Side-chain replacements in a minibinder against a DUF2195 protein

The target is a DUF2195 domain-containing protein from Uliginosibacterium.

Target sequence: MPMPARSLIKTVTLALLLPGMAMAAPQLRLHNALAKCVSIEMTPPQSRHQQLILEADFRIKQATAACGCTSMRVAWHSELAGETLSQERFSLSGNTHKRLVLGATDRTQGLRELNLHFSCAAE

Starting minibinder: MKKKLKEAGKALEKGDYKTAIKILKEMEFLDNMDLKDPKIAKLVLKHLKALAKTVKKAKKANGGISDKAMFAILQQFVFSLNQAKEALQ

Here is the predicted structure of the unmutated complex.
């Protein structure tokens, strides 16, 4: 087989208008301040009706008082570049499944990192 | 919350489990417990009796229980109760 593989052959600038722009979700980074007490299993974020959504299972490994909580309530907030997009406080008395609405999809477009913070609500 | 912690402790010391359950529900400790299910109600009562003994012992040993210590005792109770509920199912 002849291999005319010259570097001259391919200098086409491929400006990929990528299918990823329509389907790309931001990279989600979890900041779990209660990791010793609560584990969080999450689906990848999905865009539905212009909102970025995921499903989360909160599993209690030990009482959150051991992590400094002073009530049964916990909190999450989503954050992009220092700006809070969405937040919720809820009671976590046992293993819990929740759908989290992280913010408007148009605010999360591109390859920017979306941060999800989880903590005691009493802080 | 501090007032309810003290009320819960007093109800437990008296063995007034009906009042204790009412207060614990108000504090959101029993949100995962369907007390209409007789198996769950029995389990909750069993754990409440053990909790009452823990509260009495702690109070005698220290001449009282701080609000922080009471919350920790109650949250450990909730954690243990939920573990037992999952094992039941």
């Amino acid at each position: 087989m002849p291999m005319p593989a010259r570097s001259l052959i391919k200098t086409v600038t491929l400006a990929l208008l990528l299918p990823g722009m329509a389907m790309a979700a931001p990279q989600l980074r979890l900041h779990n301040a209660l990791a010793k007490c609560v584990s969080i299993e999450m689906t990848p974020p999905q865009s539905r009706h212009q909102q970025l959504i995921l499903e989360a299972d909160f599993r209690i490994k030990q009482a959150t008082a051991a992590c400094g909580c002073t009530s049964m309530r916990v909190a999450w907030h989503s954050e992009l570049a220092g700006e809070t997009l969405s937040q919720e406080r809820f009671s976590l008395s046992g293993n819990t499944h929740k759908r989290l609405v992280l913010g408007a999809t148009d605010r999360t477009q591109g390859l920017r990192e979306l941060n999800l913070h989880f903590s005691c609500a009493a802080e | 919350m501090k007032k309810k912690l003290k009320e819960a402790g007093k109800a437990l010391e008296k063995g007034d489990y009906k009042t204790a359950i009412k207060i614990l529900k108000e504090m959101e400790f029993l949100d995962n417990m369907d007390l209409k299910d007789p198996k769950i109600a029995k389990l909750v009562l069993k754990h409440l009796k053990a909790l009452a003994k823990t509260v009495k012992k702690a109070k005698k040993a220290n001449g009282g229980i701080s609000d922080k210590a009471m919350f920790a005792i109650l949250q450990q109770f909730v954690f243990s109760l939920n573990q037992a509920k999952e094992a039941l199912q």

However plausible they look, all the structures and binding effects here are computed predictions, not measurements.

The first mutant makes the binder replacements Q76->F and N82->T, and binding is expected to decrease relative to the parent, meaning the best design so far. Both positions lie in helix 4, where Q76 only grazes target A63, while N82 hydrogen-bonds to the backbone of target S93 and rests against G94. The shorter, branched threonine may not reach that backbone, but the mutant cannot be placed reliably on the target, and either replacement could be responsible.

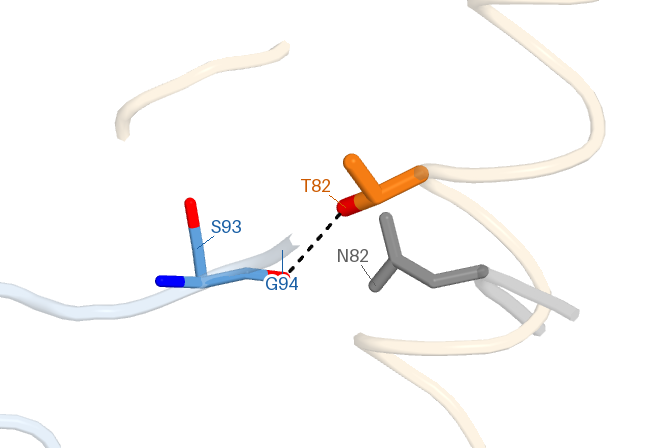
N82->T beside target S93 and G94, with the old side chain in gray, the new one in orange and target residues in blue. These views use one predicted model apiece and draw its polar contacts as dashes; some don't hold up in repeat predictions, and the text doesn't count them.

In the mutant with E28->A and F79->D, the predicted association is weaker than in the parent. The binder's loop residue E28 forms a salt bridge with target R73 and leans on S91, while F79 in helix 4 lies against target I60, K61 and Q62. No dependable complex emerges for the mutant. Alanine cannot keep the salt bridge, and a charged aspartate is a poor substitute for an aromatic ring, so both are suspects.

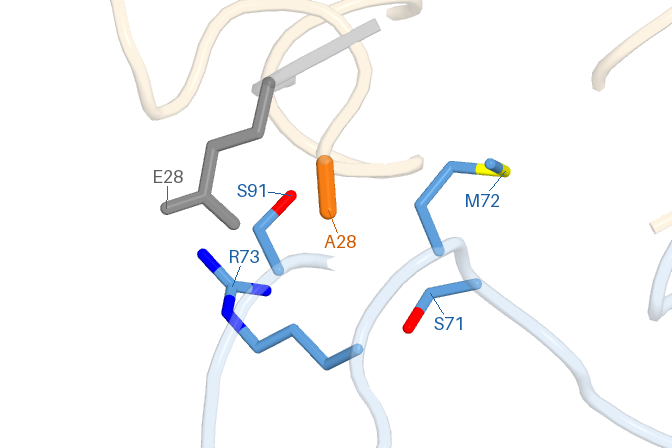
E28->A with target S71, M72, R73 and S91.

What E28->G and N32->D do to predicted binding is strengthen it. In this binder loop, G28 gives up the salt bridge and only brushes the target, while D32 keeps the hydrogen bond to target S93 but no longer rests on G94. The binder shifts, and its K25 and E26 gain backbone hydrogen bonds with target R73. Binder M1 moves from target S71 to T70, and binder Q75 loses hold of target A65. A more flexible loop may permit this arrangement, though the two effects cannot be separated. Both replacements pass into the new parent.

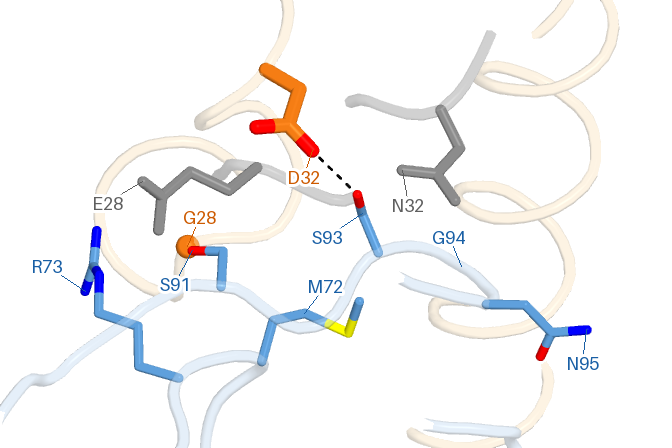
E28->G and N32->D among target M72, R73, S91, S93, G94 and N95.

If Q75->W is introduced, binding is predicted to weaken greatly. In the parent, this helix 4 glutamine sits against target A63 and M72 and hydrogen-bonds to both the side chain and backbone of T64. With tryptophan, the binder finds no convincing position. The large ring probably does not fit, and it cannot reproduce an amide's ability to both donate and accept hydrogen bonds.

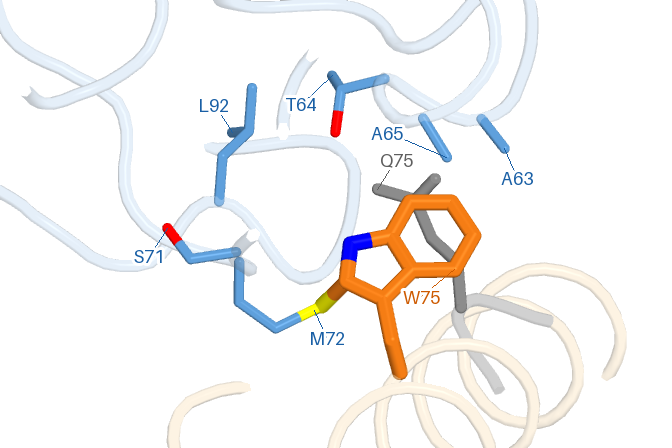
Q75->W near target A63, T64, A65 and M72.

Taken together, F71->V and V78->F push predicted binding sharply downward. On helix 4 of the parent, F71 covers target A65, T70 and S71, and V78 meets target M72 and S93. The mutant's placement is uncertain. Exchanging the large and small side chains preserves overall hydrophobicity, but could leave a gap at one site and crowd the other.

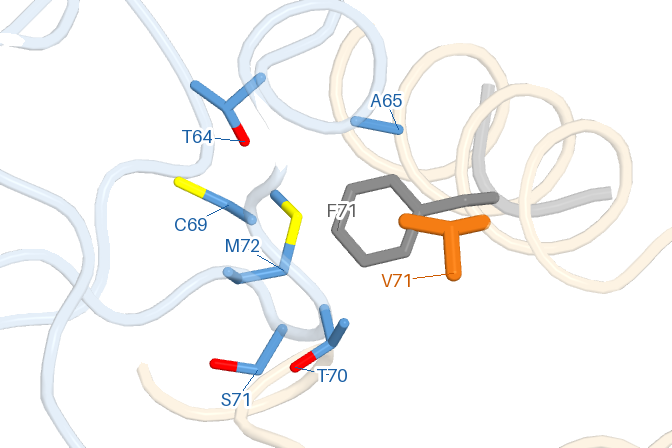
F71->V facing target A65, C69, T70, S71 and M72.

One would expect the F71->W mutant to bind far more weakly than the parent. Phenylalanine fits against target A65, T70 and S71, whereas tryptophan yields no trustworthy arrangement. Because this is a lone replacement, it suggests that being aromatic is not enough here, and that the size and shape of the ring matter.

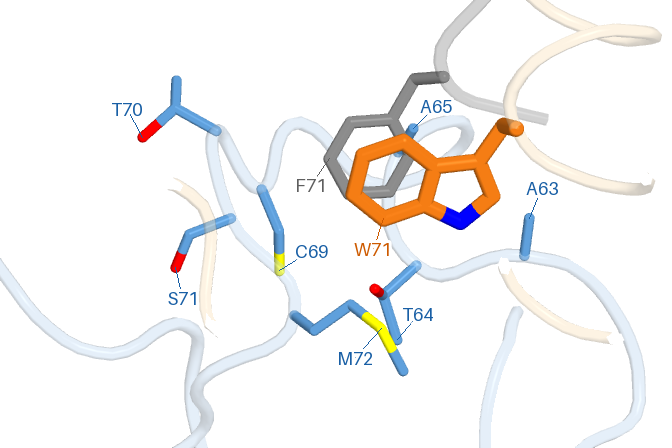
F71->W with target A63 to A65 and C69 to M72.

Once Q75->N is made, binding is expected to increase greatly relative to the parent. Asparagine keeps the contact with target A63 and the hydrogen bonds to T64, lets go of M72, and restores both packing and a backbone hydrogen bond at A65. The binder shifts again: D32 bonds to the backbone of target G94, F71 reaches target M72, and F79 reaches target K61. Binder M1 leaves target T70, and the bonds from binder K25 and E26 to target R73 disappear. An amide shorter by one methylene group plausibly lets helix 4 seat better against the target's loops. This mutant becomes the parent.

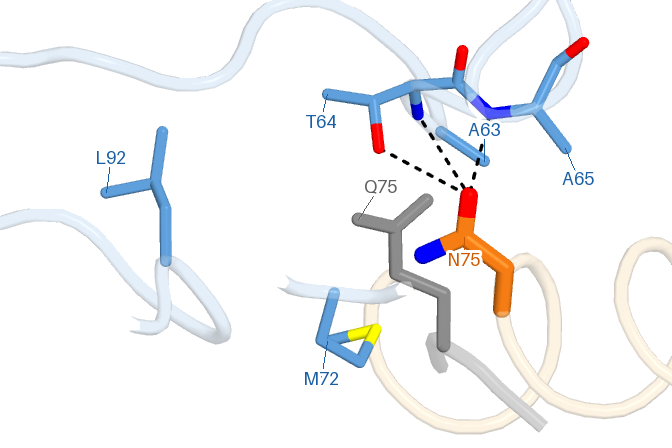
Q75->N beside target A63, T64, A65 and M72.

With F71->Q and F79->W, the modelled interaction is much weaker than in the parent. There, F71 spans target A65 and C69 through M72, and F79 spans target I60 through A63. The mutant has no well-defined bound structure. Glutamine removes a broad nonpolar face and tryptophan may be too bulky, but their shares of the loss are unknown.

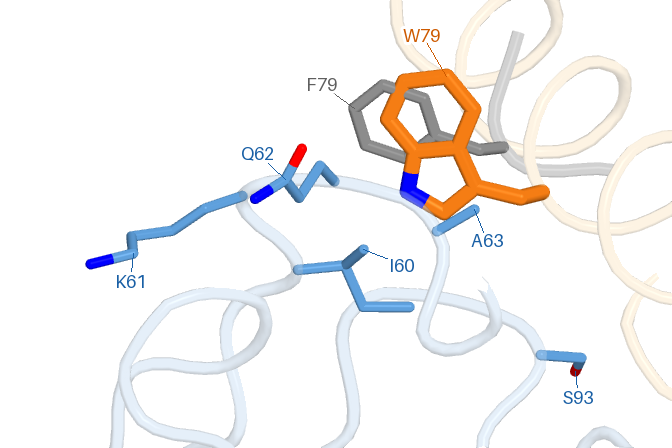
F79->W alongside target I60, K61, Q62 and A63.

The predicted effect of G28->E and N75->Q is to weaken binding severely. In the parent, G28 merely skims target S93, while N75 hydrogen-bonds to target T64 and A65. Restoring both original residues gives the starting sequence with only D32 changed, and no reliable complex results. This agrees with a preference for the shorter amide at 75 and suggests that D32 is not sufficient by itself.

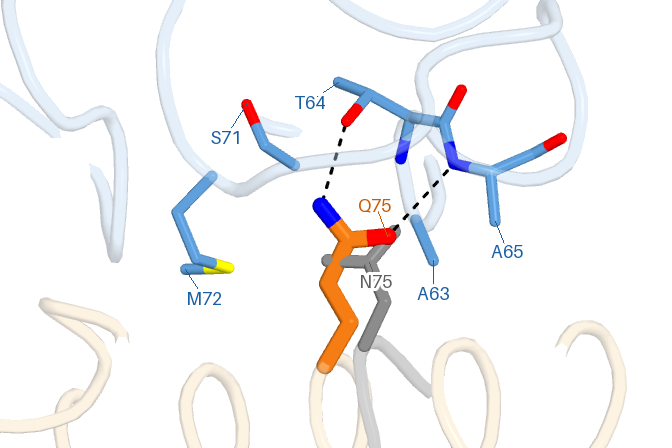
N75->Q near target A63, T64, A65, S71 and M72.

If N75->S is introduced, computed binding weakens. Serine still hydrogen-bonds to the backbone of target T64 and A65 and touches A65, but loses the bond to the T64 side chain and the contact with A63. Binder Q76 now leans on target A63, apparently without making up the difference. A small hydroxyl seems to do only part of the amide's job.

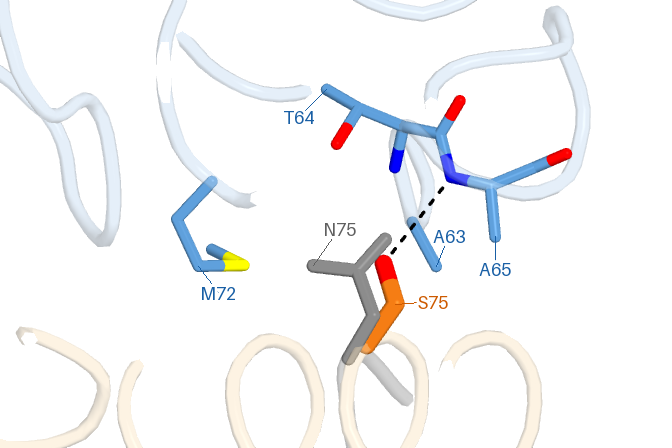
N75->S with target A63, T64, A65 and M72.

Basically, F29->Y and N82->K drive predicted binding steeply downward. In the parent, loop residue F29 rests on target M72, and N82 bonds to the backbone of target S93. Where the mutant would sit is unresolved. Tyrosine adds a hydroxyl at a nonpolar contact, and lysine puts a long, charged chain in place of a compact amide. Either could disturb the fit.

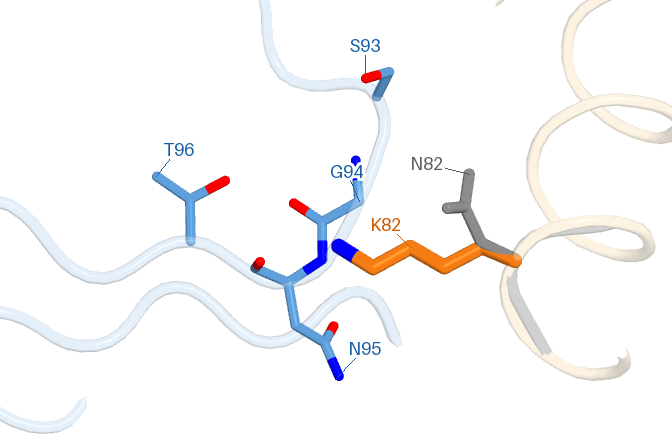
N82->K, laid onto the parent's pose, near target S93, G94, N95 and T96.

One would expect the mutant carrying D31->T and F79->G to hold the target much less tightly than the parent does. Binder D31 has only a glancing contact with target S93, whereas F79 lies along target I60 through A63. Glycine removes that ring and also tends to destabilize helices. That makes it the likelier cause, although the replacements come together and give no credible complex to inspect.

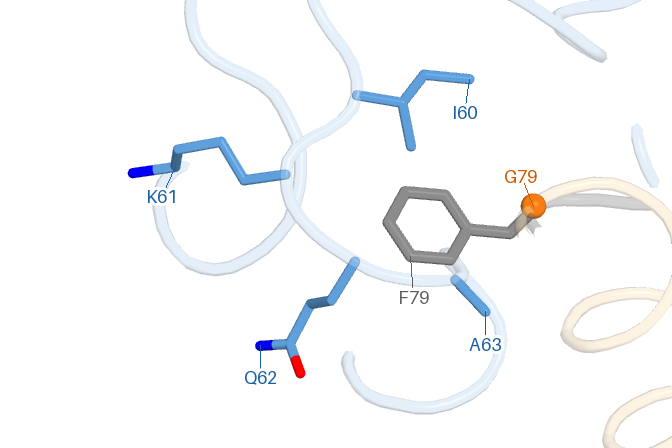
F79->G, laid onto the parent's pose, beside target I60, K61, Q62 and A63.

Once L5->Y and K10->E are made, binding is expected to increase relative to the parent. Both lie in binder helix 1, and neither position keeps a steady contact with the target before or after. The contacts do not explain the gain, though an effect on the binder's own fold or charge is conceivable. Both replacements are carried forward.

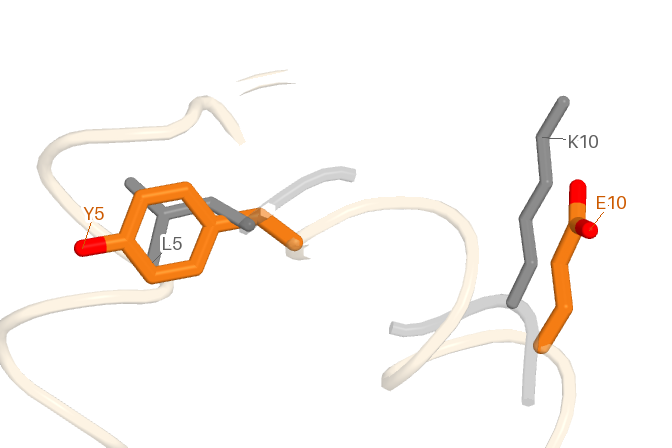
L5->Y and K10->E, with no target residue close enough to be drawn.

In the F71->L mutant, the predicted association is far weaker than in the parent. The parent's ring touches target A65, C69, T70, S71 and M72, but with leucine the binder has no settled position. Leucine is hydrophobic yet smaller and not flat. Read alongside the tryptophan result, this points to a surface that closely matches phenylalanine.

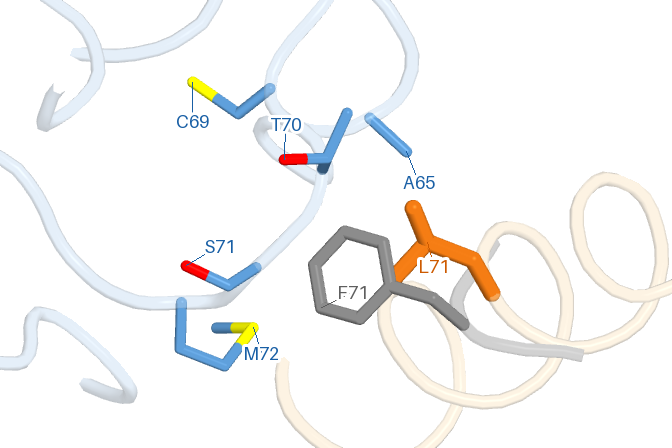
F71->L facing target A65, C69, T70, S71 and M72.

What I65->V and V78->S do to modelled binding is weaken it. Binder position 65 sits in a loop and has no lasting target contact with either side chain. At 78, valine presses against target M72 and S93, which serine hardly reaches. Lost nonpolar packing is the simplest reading, though an indirect effect of V65 remains possible.

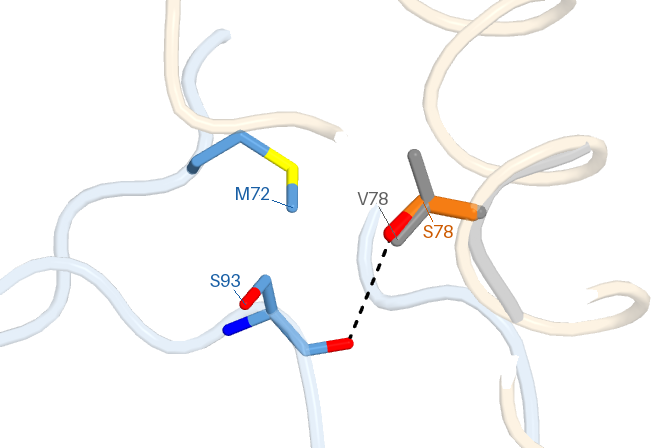
V78->S beside target M72 and S93.

If N75->L and V78->A are introduced together, binding is predicted to fall a long way. Leucine is close to asparagine in size, but its side chain cannot make the hydrogen bonds to target T64 and A65. Alanine offers less surface than valine to target M72 and S93. Both losses may contribute, and the mutant's position is too uncertain to reveal new contacts.

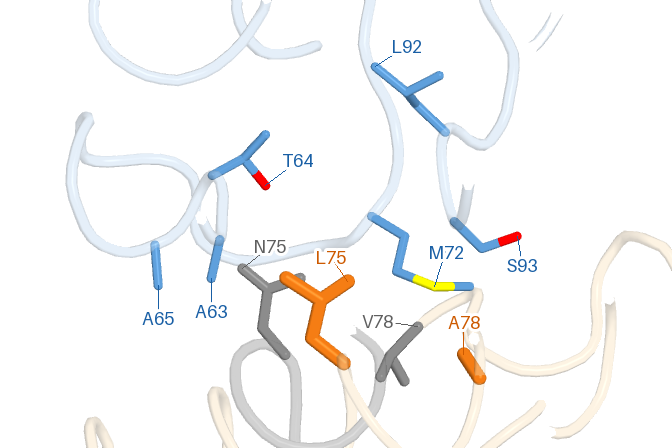
N75->L and V78->A among target A63, T64, A65, M72, L92 and S93.

Together, A8->V and V78->S push computed binding downward. Binder position 8, in helix 1, makes no persistent target contact in either form, while serine again loosens the packing against target M72 and S93. Seeing V78->S lose with different accompanying replacements strengthens the case that valine matters, without isolating it.

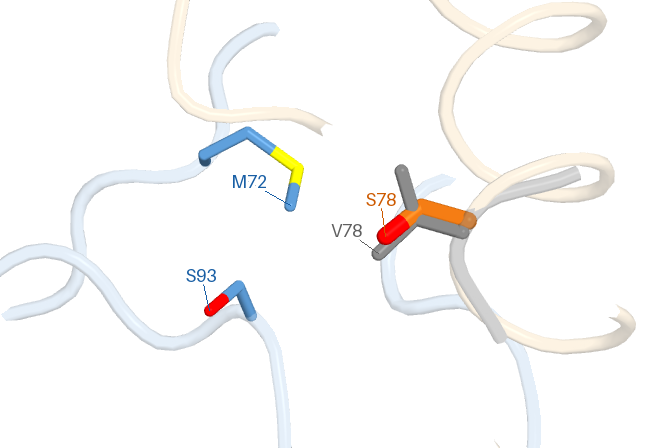
V78->S with target M72 and S93.

The best design overall carries L5->Y, K10->E, E28->G, N32->D and Q75->N. It is predicted to bind far better than the starting minibinder, and its interface is modelled with confidence.

Final sequence: MKKKYKEAGEALEKGDYKTAIKILKEMGFLDDMDLKDPKIAKLVLKHLKALAKTVKKAKKANGGISDKAMFAILNQFVFSLNQAKEALQ

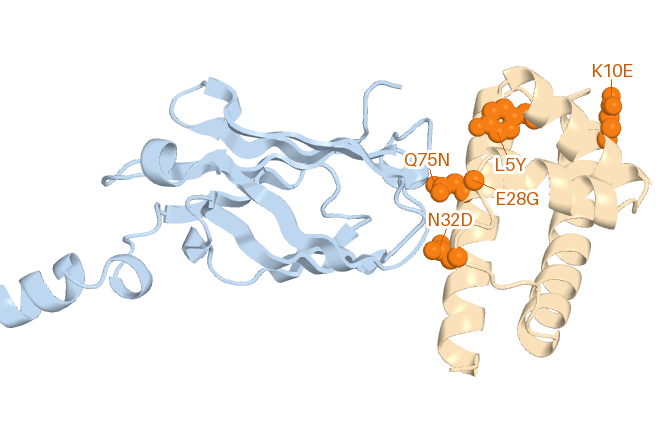
The whole final complex, with the target in pale blue, the binder in pale orange and side chains that differ from the start as orange spheres.

The predictions favor a binder that lays helix 4 against the target's loops with closely sized side chains. The clearest evidence comes from lone replacements at binder positions 75 and 71. Position 75 does best with asparagine, whose short amide hydrogen-bonds to target T64 and A65, while glutamine, serine and tryptophan all fare worse. Position 71 favors phenylalanine against target A65 and C69 through M72, and neither leucine nor tryptophan can stand in.

Paired replacements suggest, less firmly, keeping binder F79 along target I60 through A63, a compact nonpolar V78 against target M72 and S93, F29 on target M72, and the N82 amide at the backbone of target S93. Around these, binder D32 hydrogen-bonds to target S93 and G94, binder E86 bonds to target N95, and binder Q76 rests on target A63. The original salt bridge to target R73 appears dispensable. On these predictions, the changes to avoid are enlarging or shrinking the packing residues, making them polar, and putting a nonpolar side chain where the target's T64 and A65 offer hydrogen bonds.